# Designing a nanobody against a Tox-PL-2 domain protein

The target is a Tox-PL-2 domain-containing protein from Nostocales; this sequence may represent just one domain.

Target sequence: MSTKHHNEIAIKELLIEQGVLGKHIKLDTGSQDPLYGRIYDDSIGELIATTGHHEGISIEIDGQEIVFDNIHSQGILRLVWMQNLYSPLLDAGGRYEIIENEF

Starting nanobody: QVQLQESGGGLVQPGGSLTLSCAASGYTYRIFIMGWFRQAPGKENEGVAAIFSIIDFTTYADSVKGRFTISRDNAKDTVYLRMNSLKPEDTAIYYCASIEINFGSISDFDYWGQGTQVTVSS

The site spans a helix bearing target A10 and I11, strands bearing I59, I61 and F68, and loop residues including V20 and F103. The 122-residue nanobody meets it with all three binding loops (CDRs) and some framework. Numbering is sequential along each chain, without an antibody scheme.

All structures and outcomes here come from computation, not experiment. Every substitution is in the binder, and each mutant is compared with the reference, the best design so far.

## Mutant 1

Problem: Should I worry about binding with D108E and D110E in CDR3?

Solution: No, it is predicted to improve, and this mutant becomes the reference. D108 only grazes the target, whereas E108 packs on target H6 and forms a backbone hydrogen bond with it. D110 rests on target I11; E110 extends across target I9, A10 and I11 and hydrogen-bonds to the backbones of K4, A10 and I11. The pose shifts too. Glutamate's extra methylene plausibly supplies useful reach, though the two substitutions share the credit.

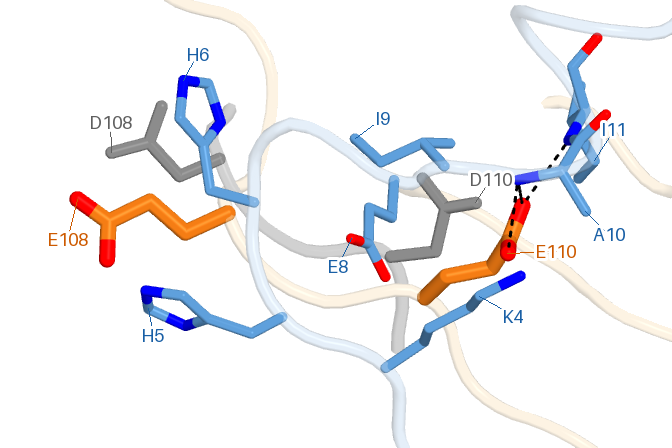
D108E and D110E near target H6 and I9 to I11, with old side chains gray, new ones orange and target residues blue. Each close-up shows one of several predicted models, with close polar atoms joined by dashes; the discussion ignores those that don't recur across predictions.

## Mutant 2

Problem: Weaker or stronger: the binder with S107E, E108D and E110D in CDR3?

Solution: Weaker, by prediction. D108 loses target H6, and D110 merely brushes the target's N7 to I11 stretch, without the backbone hydrogen bonds. E107 finds no lasting partner where serine skimmed target I9. This supports the reach explanation, although S107E may contribute.

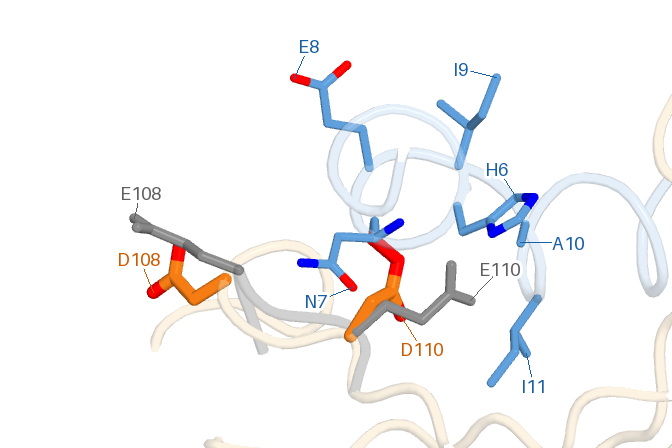
E108D and E110D near target H6 to I11, with the old binder overlaid on the new pose.

## Mutant 3

Problem: Would G104D and I106Y in CDR3 be worth keeping for binding?

Solution: No, predicted binding declines. The pose shifts, and position 106 trades isoleucine's packing on target F103 for tyrosine's on target E55. D104 loses glycine's faint contact with target H24. Binder E108 gains a salt bridge to target K12, but the large new ring may be too poorly seated for a net gain.

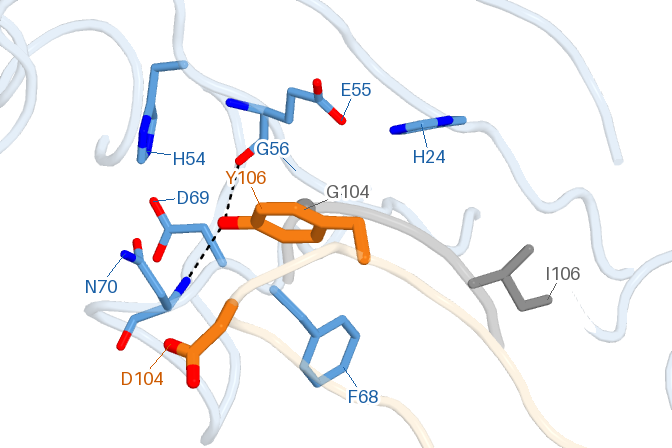
G104D and I106Y near target H24, E55 and N70, with the old binder overlaid on the new pose.

## Mutant 4

Problem: How do I54S in CDR2, with G104D and I106Y in CDR3, change affinity?

Solution: They are predicted to raise it greatly, giving a new reference. I54 hardly reaches target S73, whereas S54 hydrogen-bonds to its backbone and packs on target Q74. In a shifted pose, Y106 leaves target F103 to lie across H24, E55, G56 and I57, hydrogen-bonding to the E55 backbone. D104 just grazes target N70, and binder R30 gains a hydrogen bond to target S73.

Only I54S separates this from mutant 3, so it makes the difference in this background. A small polar residue probably suits the polar target loop and lets the tyrosine settle.

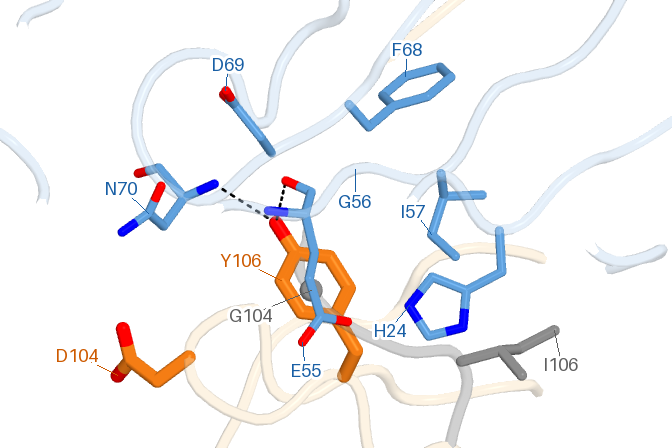
G104D and I106Y near target H24, E55 to I57 and N70, with the old binder overlaid on the new pose.

## Mutant 5

Problem: Are I55T in CDR2 and I99M in CDR3 cause for concern?

Solution: Yes, binding is predicted to worsen. T55 still touches target F68, but offers that ring less hydrocarbon. M99 keeps target I9 while exchanging I11 for K12. Binder F32, I101 and E108 all lose target F103, suggesting a wider loosening.

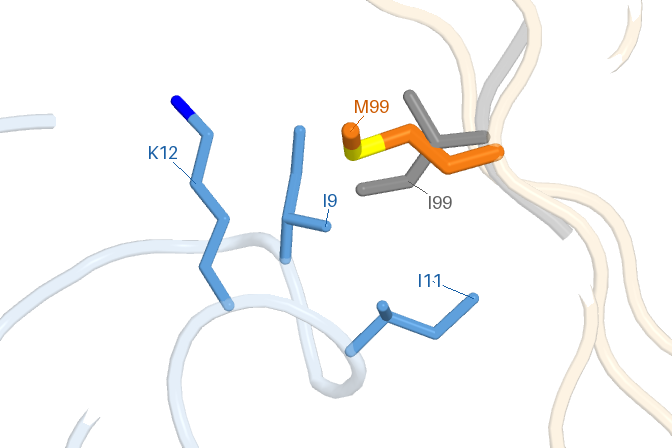
I99M beside target I9, I11 and K12.

## Mutant 6

Problem: Does the binder hold more or less tightly with F32T in CDR1 and Y106F in CDR3?

Solution: Much less tightly, in the model. F32 spans target I57, I59, F68 and F103, a hydrophobic cluster that little threonine hardly reaches. F106 retains most of tyrosine's packing but loses target G56 and the hydrogen bond to the E55 backbone. Either loss could account for the drop.

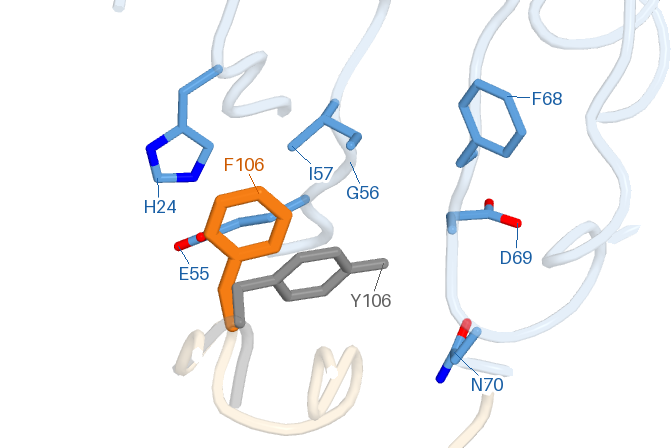
Y106F beside target H24 and E55 to I57.

## Mutant 7

Problem: If S98N and I99T were adopted in CDR3, would binding benefit?

Solution: No, it is expected to decline. N98, like serine, scarcely touches target I11. T99 keeps I11 but loses target I9, and binder F32 loses target I59 and F103. Threonine may be too short and polar for this pair of target isoleucines.

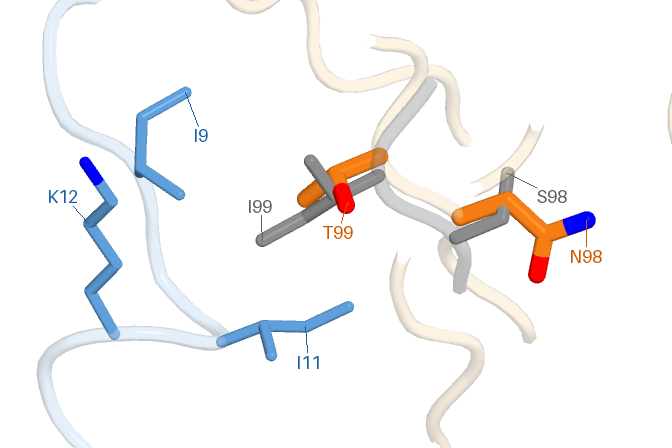
S98N and I99T beside target I9, I11 and K12.

## Mutant 8

Problem: What do S54L and F57Y in CDR2, with E110L in CDR3, do to affinity?

Solution: They sharply lower predicted affinity. L54 packs on target F68, abandoning Q74 and the hydrogen bond to S73. L110 moves from target I9 and A10 to E8, and its side chain cannot hydrogen-bond to the A10 and I11 backbone. Y57 keeps phenylalanine's partners, target V20 and I61. The two lost polar anchors are the likeliest explanation.

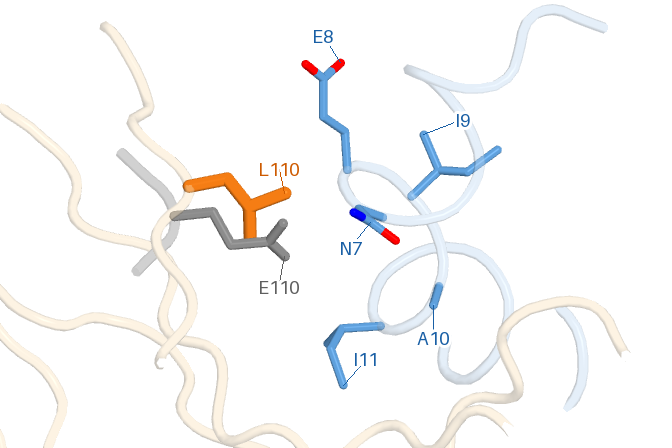
E110L beside target N7 to I11.

## Mutant 9

Problem: Should I be uneasy about F57E in CDR2, with A97D and E108P in CDR3?

Solution: Yes, predicted binding falls steeply. E57 keeps target I61 but loses V20 and brings negative charge close to target D62. D97 places a carboxylate against hydrophobic target I11, where alanine sat. P108 gives up the salt bridge to target K12 and the packing on target F103. Each change is plausibly costly.

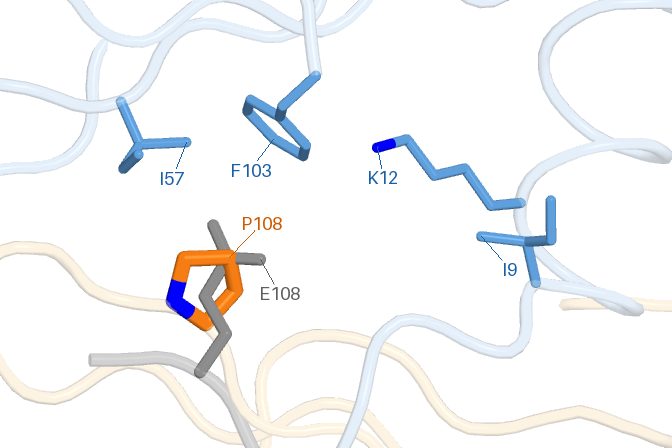
E108P near target I9, K12, I57 and F103.

## Mutant 10

Problem: Weaker or stronger: the binder with F57W in CDR2 and I99V in CDR3?

Solution: The prediction is weaker. W57 adds target L15 to V20 and I61, but the shorter V99 keeps only target I11, losing I9. Binder R30 loses its hydrogen bond to target S73, and binder F32 loses target I57 and F103. A bigger ring's local gain may be outweighed by losses elsewhere.

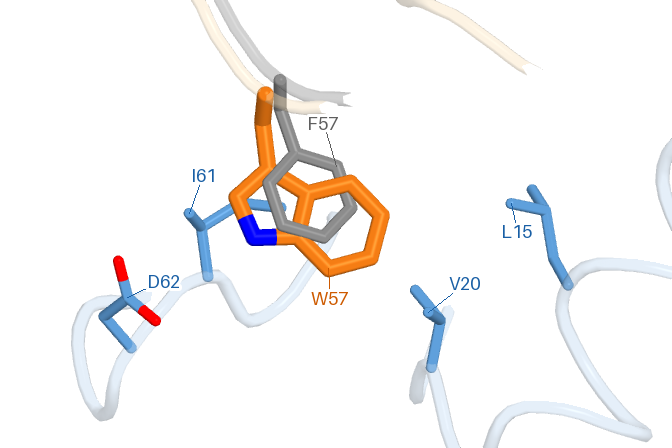
F57W beside target L15, V20, I61 and D62.

## Mutant 11

Problem: Are F103M and Y106G in CDR3 worth adopting?

Solution: No, modelled binding declines greatly. M103 retains phenylalanine's contacts with target F68, D69 and N70. G106, lacking a side chain, gives up tyrosine's broad packing and its hydrogen bond to target E55. That vacancy is the more evident cost, despite new hydrogen bonds from binder D104 and E108 to target N70 and H24, respectively.

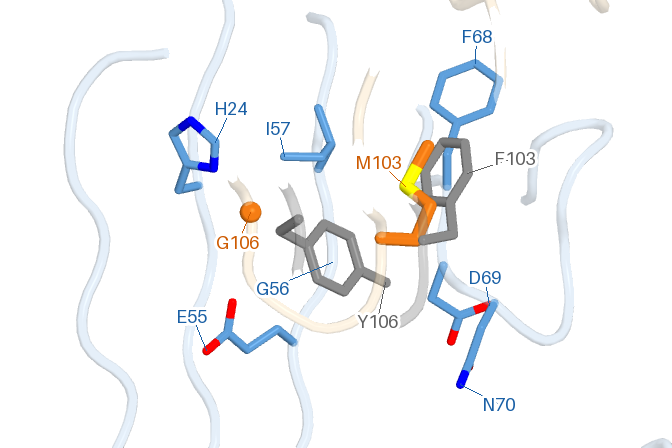
F103M and Y106G near target H24, E55 to I57 and F68 to N70.

## Mutant 12

Problem: How do R30K and G35D in CDR1 change affinity?

Solution: They are predicted to lower it greatly. K30 still packs on target S73 but lacks arginine's hydrogen bond. G35 lies at the edge of target I11; D35 instead brings charge near hydrophobic target I9 and L14. The pose shifts, and framework F37 loses target A10 and I11, suggesting that this spot has little room for aspartate.

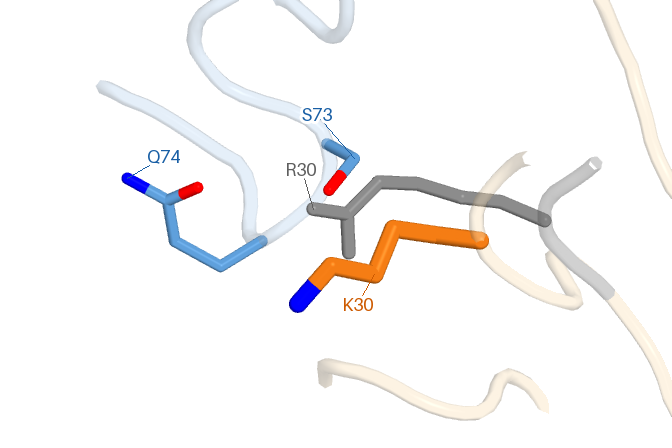
R30K beside target S73 and Q74.

## Mutant 13

Problem: Need I worry about I99K and Y106K in CDR3?

Solution: Yes, binding is expected to be far worse. K99 leaves target I9 and I11 for target F103, and K106 holds none of tyrosine's contacts, even with acidic target E55. The pose shifts, and binder R30 loses target S73. Flexible, charged lysines seem poor replacements for these packing residues.

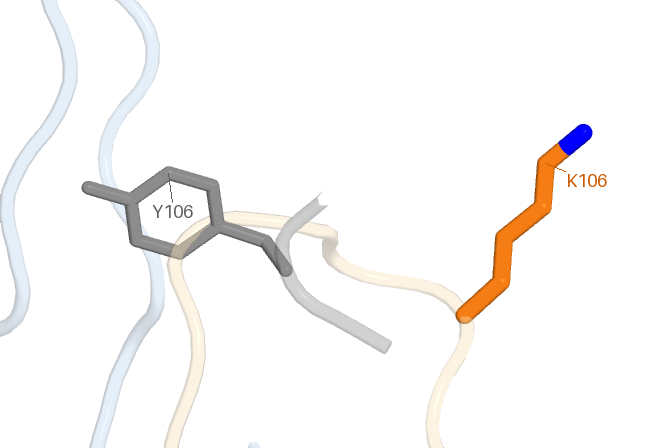
Y106K, with the old binder overlaid on the new pose and no target residue close enough to draw.

## Mutant 14

Problem: Is binding tighter or looser with I33F in CDR1 and F57L in CDR2?

Solution: Far looser, by prediction. F33 adds target L15 to I11, while L57 keeps target I61 and swaps V20 for I59. Binder F52 loses target L15, perhaps displaced by the new ring, and binder Y106 loses target H24. These modest rearrangements do not fully explain so large a drop.

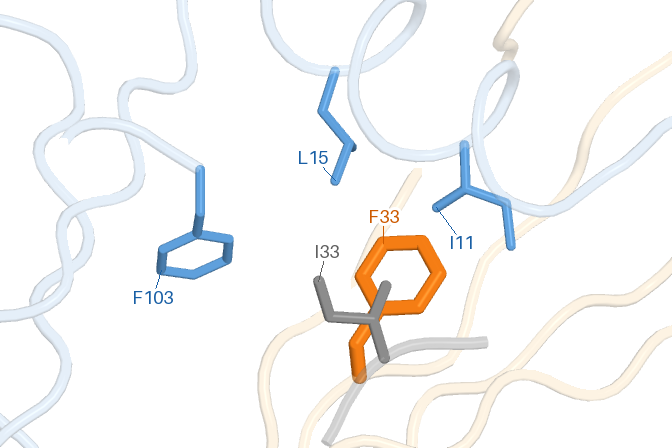
I33F beside target I11, L15 and F103.

## Mutant 15

Problem: Would S54N in CDR2 and Y106L in CDR3 be worth keeping?

Solution: No, computed binding declines. N54 preserves serine's contacts with target S73 and Q74, including the hydrogen bond. L106 still packs on target E55, G56 and I57, but loses H24 and the hydrogen bond to E55. Hydrophobic bulk probably replaces only part of what tyrosine offers.

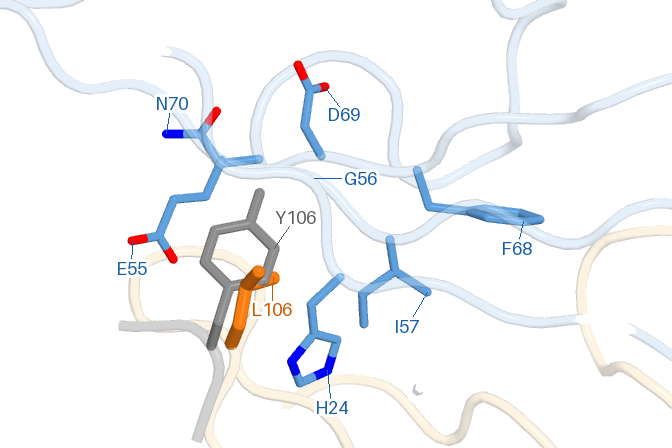
Y106L beside target H24 and E55 to I57.

## Mutant 16

Problem: What happens to affinity with R30K and G35Y in CDR1 and F103L in CDR3?

Solution: Predicted affinity drops sharply. K30 loses the hydrogen bond to target S73 and only brushes that loop. Y35 packs on target I11 as binder I33 loses it, which suggests crowding where glycine left room. L103 keeps target D69 and N70 but trades F68 for S73, giving up a contact between aromatic residues.

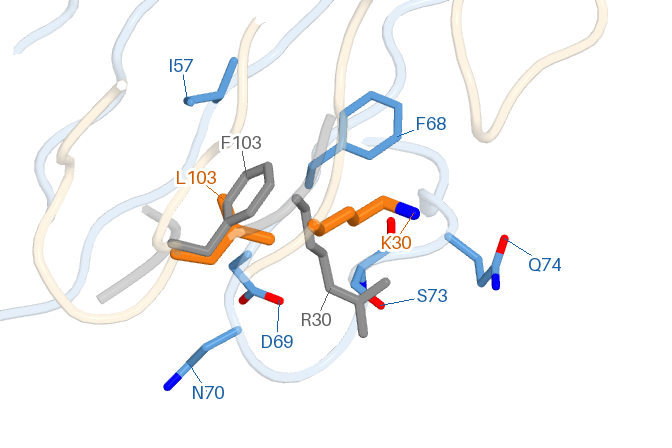
R30K and F103L near target F68 to N70, S73 and Q74.

## Mutant 17

Problem: Should I worry about I99L and N102D in CDR3?

Solution: No, predicted binding improves, and this mutant becomes the reference. L99 keeps target I9 but loses I11, and neither N102 nor D102 has a lasting target contact. Binder R30 gains a hydrogen bond to the target D69 backbone, while binder E108 loses target F103. The loops may settle more favorably, but the contacts do not show which substitution is responsible.

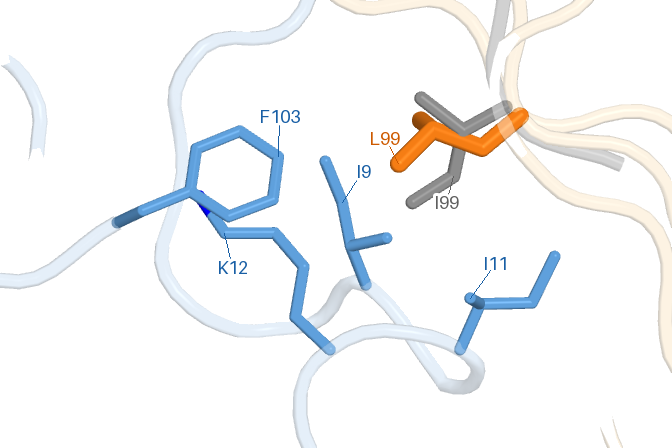
I99L near target I9, I11, K12 and F103.

## What this target wants from a binder

Mutant 17 is the best design overall, predicted to bind far better than the start through a confidently modelled interface. It carries I54S, I99L, N102D, G104D, I106Y, D108E and D110E.

Final sequence: QVQLQESGGGLVQPGGSLTLSCAASGYTYRIFIMGWFRQAPGKENEGVAAIFSSIDFTTYADSVKGRFTISRDNAKDTVYLRMNSLKPEDTAIYYCASLEIDFDSYSEFEYWGQGTQVTVSS

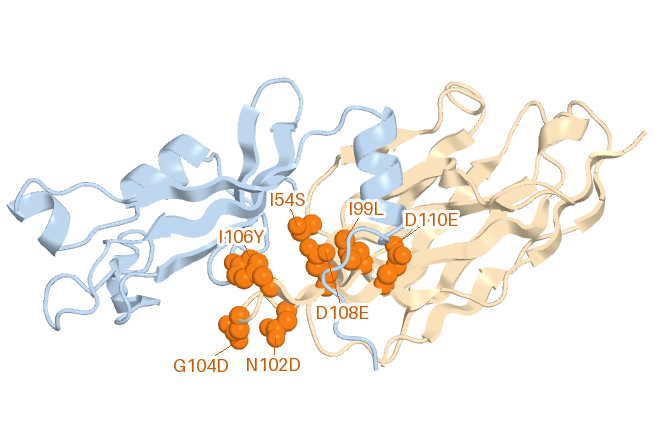
The final complex, with the target pale blue, the binder pale orange and side chains that differ from the start shown as orange spheres.

Every mutant combines substitutions, so most single-position preferences are inferences.

The predictions favor a hydrophobic center. Aromatic binder F32 covers target I57, I59, F68 and F103, flanked by binder I55, I101 and F103. Binder F52 covers target L15 and I59, and F57 covers target V20 and I61. Against target I9 to I11, they favor nonpolar binder I33, F37, A97 and W112, leucine or isoleucine at 99, and glycine at 35.

Around that center, they favor well-placed polar groups: a small hydrogen-bonding residue at 54 for target S73, arginine at 30 for the target's D69 to S73 loop, and tyrosine at 106 for both packing and the target E55 backbone. Glutamates at 108 and 110 reach target K12 and the A10 and I11 backbone, respectively.

The predictions argue against charge on the hydrophobic patches, acid near target D62, extra bulk at 33 or 35, shrinking F32 or Y106, and trading backbone hydrogen bonds for hydrophobic contact alone.